Q: The target is malonyl-[acyl-carrier protein] O-methyltransferase from Pseudomonadota.

Target sequence: MSKQAVRRSFDRAATSYDAAATLQRQVCHLLLGTLDATAPARILDAGCGTGHALGLLARRWPQARIAAADFAPAMVAAAGGGRIPGICADIESLPFADASFDLYWSNLSFQWCDAGRGIGEAARVLAPGGLLAVSSLAPGTLAELDSAFAGTDRHRHVLALPPADDLAAACVDFGLTAVRLIHQTLRIHHRELRSLLRELKALGANQLLGPRRPGLMGRQTWQTVEQRYEAMRETAGLPATFEVVLCLATKPTS

Starting minibinder: SPEREVRMHAPNLADVVFLLSLILPPRVVARLQGELEGRVEPDEDTPAVDVYNEEDPEKSRIRFIR

Modelled complex:
Amino acid sequence: MSKQAVRRSFDRAATSYDAAATLQRQVCHLLLGTLDATAPARILDAGCGTGHALGLLARRWPQARIAAADFAPAMVAAAGGGRIPGICADIESLPFADASFDLYWSNLSFQWCDAGRGIGEAARVLAPGGLLAVSSLAPGTLAELDSAFAGTDRHRHVLALPPADDLAAACVDFGLTAVRLIHQTLRIHHRELRSLLRELKALGANQLLGPRRPGLMGRQTWQTVEQRYEAMRETAGLPATFEVVLCLATKPTS
Amino acid sequence: SPEREVRMHAPNLADVVFLLSLILPPRVVARLQGELEGRVEPDEDTPAVDVYNEEDPEKSRIRFIR
Repeated sequence: MSKQAVRRSFDRAATSYDAAATLQRQVCHLLLGTLDATAPARILDAGCGTGHALGLLARRWPQARIAAADFAPAMVAAAGGGRIPGICADIESLPFADASFDLYWSNLSFQWCDAGRGIGEAARVLAPGGLLAVSSLAPGTLAELDSAFAGTDRHRHVLALPPADDLAAACVDFGLTAVRLIHQTLRIHHRELRSLLRELKALGANQLLGPRRPGLMGRQTWQTVEQRYEAMRETAGLPATFEVVLCLATKPTS
Repeated sequence: SPEREVRMHAPNLADVVFLLSLILPPRVVARLQGELEGRVEPDEDTPAVDVYNEEDPEKSRIRFIR
């Protein structure tokens, strides 16, 4: 997947991001709940989106200075209602000086990038003793949708996500310590398949759905997918599974 | 070093200076702050800075020229 295609997808999603932020909000609270008695002076929200986390971070640490970064210019412009300073940047190549932050925070952004490059930059911009807190998506995400599309054509319909262990391995490779990897399965229910697809599009996560074949998915093929998905219905609705990974680490003091 | 363009959005000058302090050495930030506040004349040895435009955030850019 090209970085340009990912960028365009996130740019289109910025205007509807808050409306479909249920997954983002749930994971943000999970990640925030892993952080204990610390008082970071400078916080980076890397891959900030429209800034849902920014308000929570500012309330949790009201004395902290927060900078936001996102590859999508529209996301940075909207971050924190325009009140949090931000930079349009690729989290694989940040413009920040070494040792600039006491907390590196990234919520549901690393699934789009190379873990080695992203973690390498996080380790670089963290000050000694600084904390890394990253959430991402792992294989098994959207397994229901992947199953419903199985055998309908020769294309992958859910993008292969990187193994969860890649984040932890990158942390070790760049000298971070106290590395923790927490796996959390989330099941979010939708009334119908169309609602799930709208939420994915609104999150810019339609890039998790592989390229569609030129021509078209015929009416009968689509009906087959809908019927297969409907067979998975639970009392709460049509399930969508997200395999969430939380990665925590510390930059050594020396 | 290659020229680096950094696009930023900030609600006020203090936040522009904060972002600059995360990117540039303290001496350069102090000089740029003086230029942005109108206390010193621009210097060819410091990066060019476009001040944040609240009416058009897409025009707020910083270029580093070497």

A: All structures and changes in binding here come from computation, not measurement.

Q: The first variant is L22R/I23L/E58D. In the binder's first helix, L22 lies against target R42, F96 and F101, and I23 against target I87; loop residue E58 has no steady contact. Which binds more tightly, variant or parent?

A: The parent, by a wide predicted margin. The variant has no reliable pose. Arginine probably suits those aromatic rings and the positive R42 poorly, though the swaps cannot be separated.

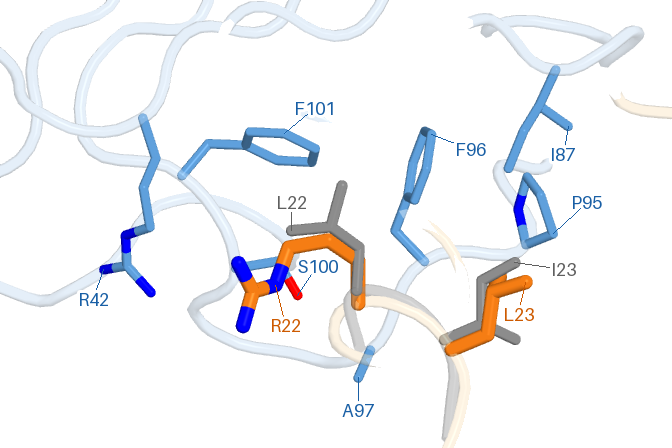
L22R and I23L near target R42, I87, F96 and F101, with old side chains gray, new ones orange and target residues blue. The close-ups each come from a single predicted structure, whose polar contacts are dashed; a bond that most other predictions lack is treated as absent in the text.

Q: Would you expect A10V/L19E to help? Loop residue A10 grazes target P85, while helical L19 covers target P85, G86 and I87.

A: No, it is predicted to hinder binding severely, leaving no dependable pose. Burying glutamate's charge against a nonpolar patch is a likely cost.

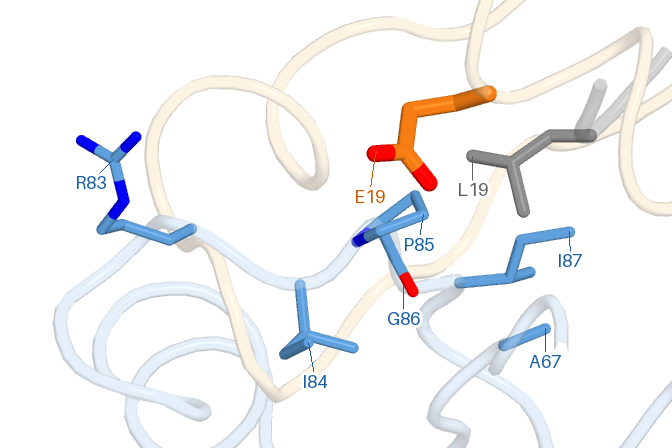
L19E, laid onto the parent's pose, near target P85, G86 and I87.

Q: True or false: M8L/L22I weakens binding. M8, in the first strand, brushes target G86 and I87; L22 sits on target F96 and F101.

A: True, predicted binding falls sharply and the pose becomes uncertain. Both swaps stay hydrophobic, so shape may matter: isoleucine branches closer to the backbone than leucine.

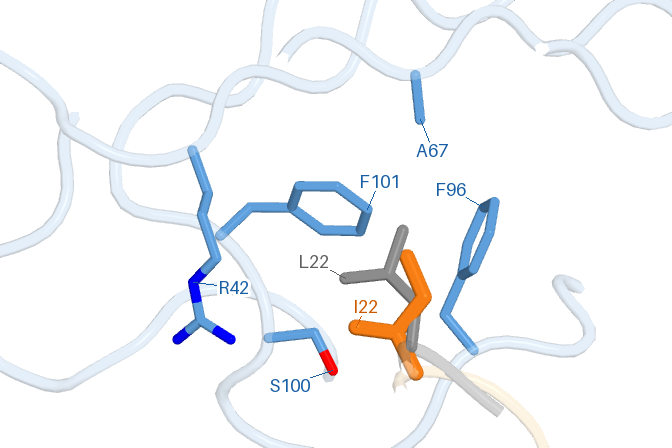
L22I beside target R42, F96 and F101.

Q: M8Y/D15F replaces the lightly touching M8 and helical D15, which forms a salt bridge with target R65 and rests on target P85. Does variant or parent bind better?

A: The parent is predicted to be far better, and the variant finds no convincing pose. Phenylalanine cannot keep the salt bridge, and tyrosine may crowd the strand.

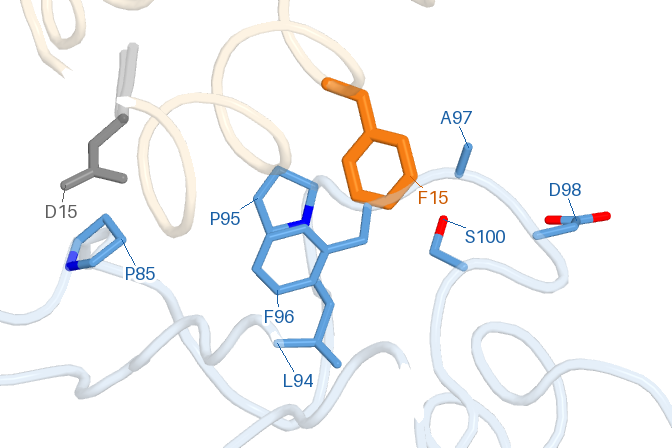
D15F, laid onto the parent's pose, with target P85, P95 and F96.

Q: Should R7L/E41G help? The binder's R7 rests on target C88 and pairs with its backbone; loop residue E41 has no steady contact.

A: Yes, predicted binding improves, and this becomes the parent. L7 keeps the C88 contacts and adds target P73, a nonpolar neighbor that plausibly suits leucine. Binder I23 shifts from target I87 to F96. G41 makes no steady contact but could still contribute.

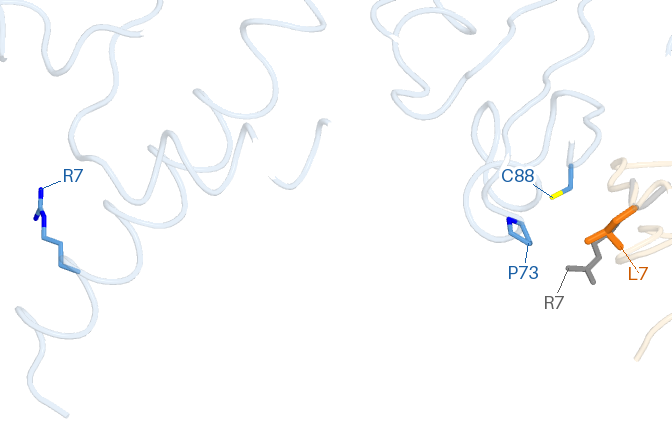
Binder swap R7L with target P73, C88 and the target's own R7.

Q: True or false: L7I/L22V/I23K weakens binding. L7 touches target P73 and C88, L22 target F96 and F101, and I23 target P95 and F96.

A: True, it is much weaker in prediction, with no trustworthy pose. Valine may underfill the leucine's site, while lysine brings charge to a nonpolar surface.

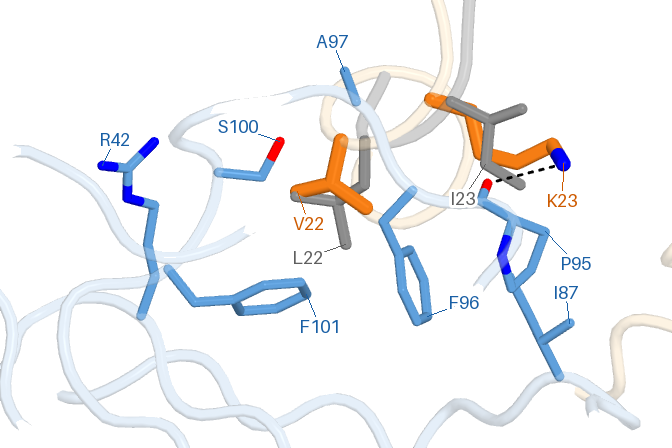
L22V and I23K near target P95, F96 and F101.

Q: Compare F18Y/L22Y with the parent. Helical F18 lies on target R65, A67 and P85, and L22 on target F96 and F101. Which binds more tightly?

A: The parent, according to the prediction. Y18 loses target A67, while Y22 keeps its contacts and adds target S100. The hydroxyls or extra bulk may fit poorly.

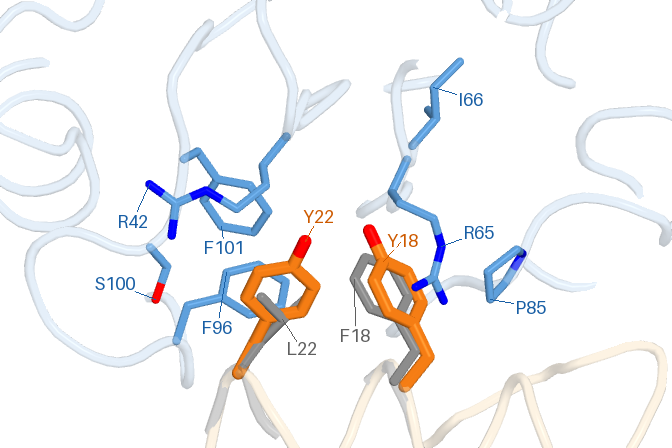
F18Y and L22Y near target R65, P85, F96 and F101.

Q: Would P11N/L22W help? Loop residue P11 leans on target R83, and L22 hydrogen-bonds to the backbone of target A97 beside F96 and F101.

A: No, predicted binding weakens. N11 hydrogen-bonds to the backbone of target G82. W22 reaches target R42, R65 and A67 but loses the A97 bond, and binder D15 loses its salt bridge. The large ring may displace the helix.

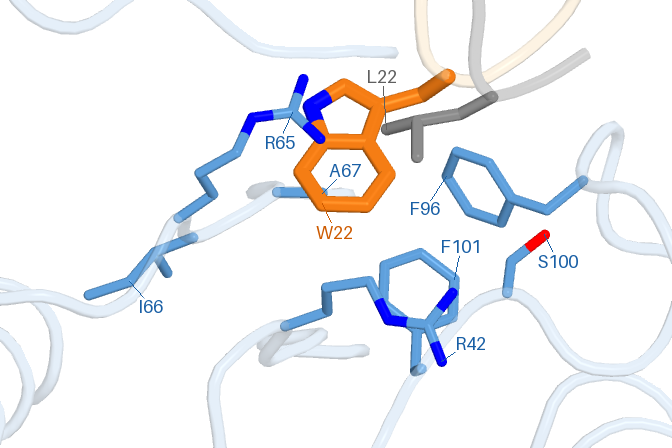
L22W among target R42, R65, A67, F96 and F101.

Q: True or false: M8D/F18Y/L22M weakens binding. M8 skims target G86 and I87, F18 covers target R65, A67 and P85, and L22 meets target F96 and F101.

A: True, the predicted loss is large, and no pose is credible. Aspartate is a poor strand former and may contribute, but any of the swaps could be responsible.

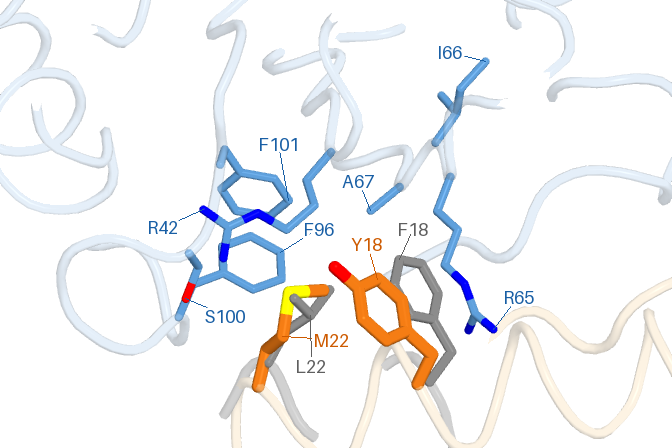
F18Y and L22M near target R65, A67, F96 and F101.

Q: In H9F/D45P, strand residue H9 touches target A77 and pairs with the backbone of target G86; loop residue D45 has no steady contact. Which is tighter, variant or parent?

A: The variant is predicted to be tighter and becomes the parent. F9 keeps those contacts and adds target P73 and V76. A nonpolar ring probably suits this helix face, although P45 might help from outside the interface.

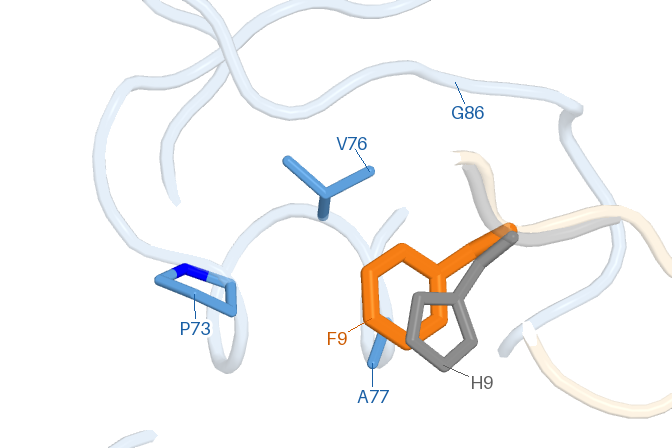
H9F beside target P73, V76, A77 and G86.

Q: Would you expect E35W/D50L/Y52L to help? E35 is in the second helix, D50 and Y52 in the second strand, and none steadily touches the target.

A: Yes, it is predicted to help, and all three swaps carry forward. Only L52 even grazes the target, at P95. Binder R4 regains contacts with target S93 and P95 that the previous step lost, and L22 adds a backbone hydrogen bond to target S100. The effect may be indirect, through the binder's own packing.

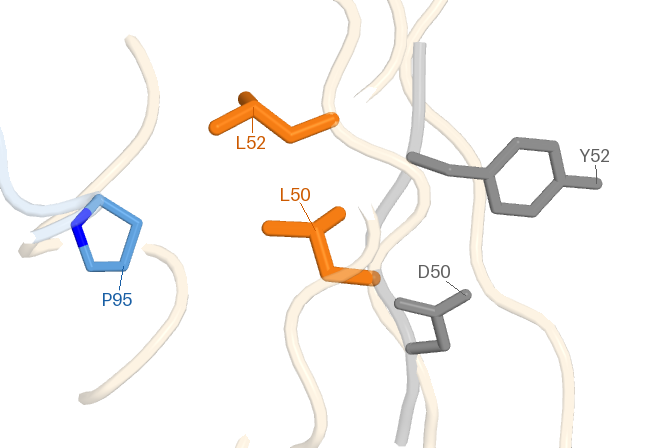
Y52L and D50L near target P95, with the old binder laid onto the new pose.

Q: True or false: L7R/P45D/L50F weakens binding. L7 lies on target P73 and C88, while P45 and L50 lack steady contacts.

A: True, predicted binding drops. Binder R7 keeps only the backbone pairing with C88. This fits a preference for an aliphatic side chain here, though the other swaps may matter.

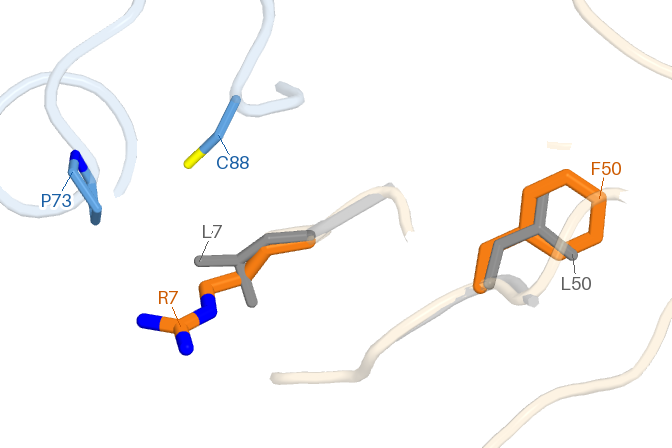
L7R and L50F with target P73 and C88.

Q: Compare L7I/F9Y/E55K with the parent. L7 and F9 both touch target P73 and C88, F9 also covers target V76 and A77, and loop residue E55 has no steady contact. Which binds better?

A: Neither; they are predicted to be about equal, so the parent stays. I7 still rests on C88 and Y9 on V76 and A77. Both lose P73, so that contact seems dispensable.

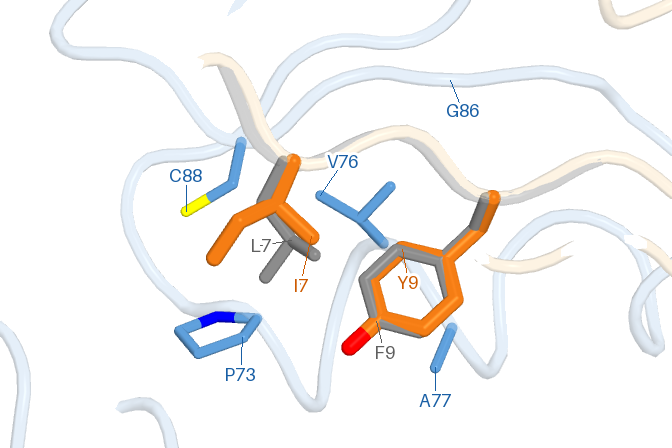
L7I and F9Y near target P73, V76, A77 and C88.

Q: Should L7F/P11V help? L7 contacts target P73 and C88, and P11 now touches target R83 and P85.

A: No, it is expected to hinder binding. F7 retains only the backbone pairing, and V11 moves to target G82. The ring may fit badly, or the loop may miss proline's rigidity.

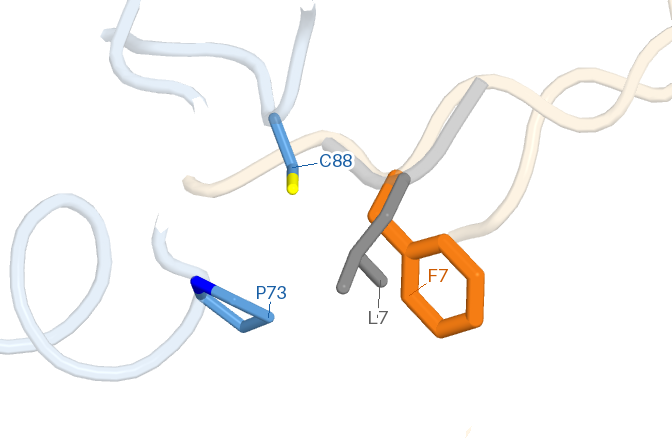
L7F beside target P73 and C88.

Q: True or false: P11D/L19N weakens binding. P11 rests on target R83 and P85, and L19 spans target P85, G86 and I87.

A: True, the predicted loss is large. D11 shifts to target G81, N19 loses G86, and binder L22 loses its bond to target S100. Like glutamate earlier, asparagine is probably too polar for position 19.

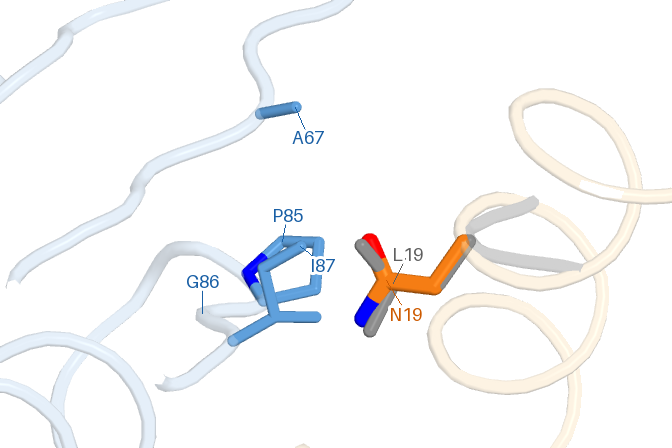
L19N against target A67, P85, G86 and I87.

Q: L7V/V16M changes L7, on target P73 and C88, and helical V16, which has no steady contact. Is variant or parent tighter?

A: They look equivalent in prediction, and the parent stays. V7 loses P73 but keeps both packing and backbone pairing with C88, which appears sufficient. M16 gains no steady contact.

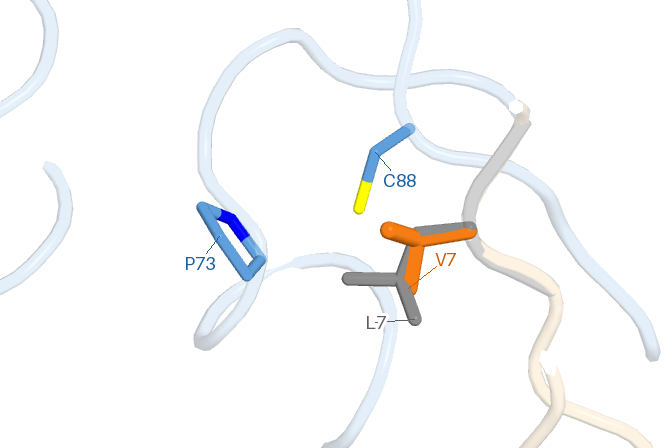
L7V beside target P73 and C88.

Q: Would you expect L22F/L52Q to help? L22 sits among target R42, F96 and F101, with backbone bonds to target A97 and S100; L52 skims target P95.

A: No, predicted binding is far weaker. F22 keeps that packing but rests on S100 instead of bonding to it, and Q52 still skims P95. These contacts hardly explain so large a loss; ring bulk or disturbed packing within the binder might.

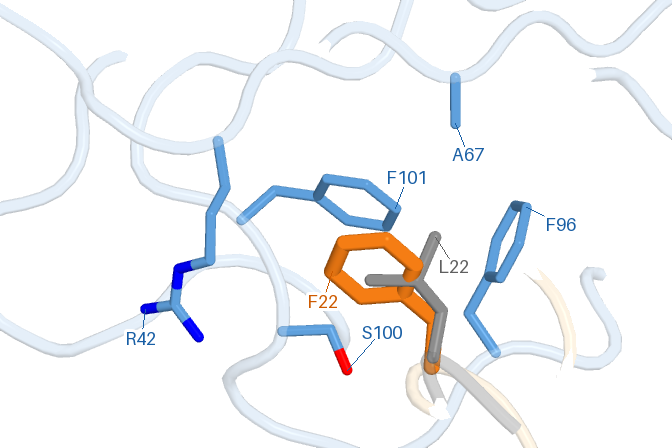
L22F among target R42, F96, S100 and F101.

Q: Which design comes out best overall?

A: The one carrying R7L/H9F/E35W/E41G/D45P/D50L/Y52L. It is predicted to bind far better than the start, with a confidently modelled interface.

Final sequence: SPEREVLMFAPNLADVVFLLSLILPPRVVARLQGWLEGRVGPDEPTPAVLVLNEEDPEKSRIRFIR

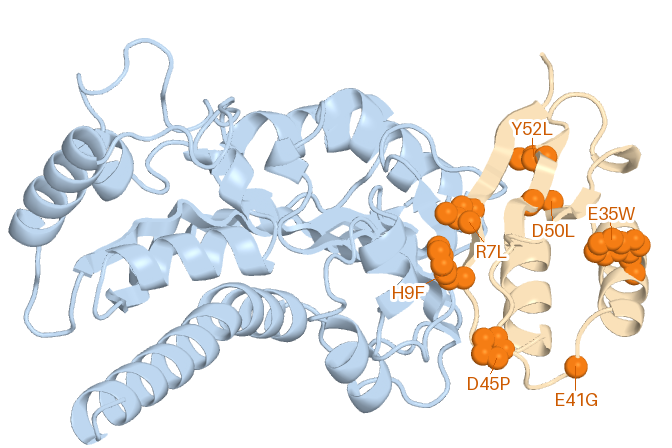
The final complex, with the target pale blue, the binder pale orange and side chains changed from the start as orange spheres.

Q: What does this target want from a binder?

A: The predictions favor a strand that pairs with the backbone of target G86 and C88. It carries leucine, isoleucine or valine at binder position 7, and phenylalanine or tyrosine at 9, against target V76 and A77.

Beside it, they favor a largely nonpolar helix face: binder F18 and L19 around target P85, L22 on target F96 and F101, and I23 on target P95 and F96. Binder D15 supplies a salt bridge to target R65.

They disfavor arginine or phenylalanine at 7 and polar side chains at 19. Every variant replacing binder M8, P11 or L22 also fares worse. Because the swaps always come in combination, these preferences for single positions remain inferences.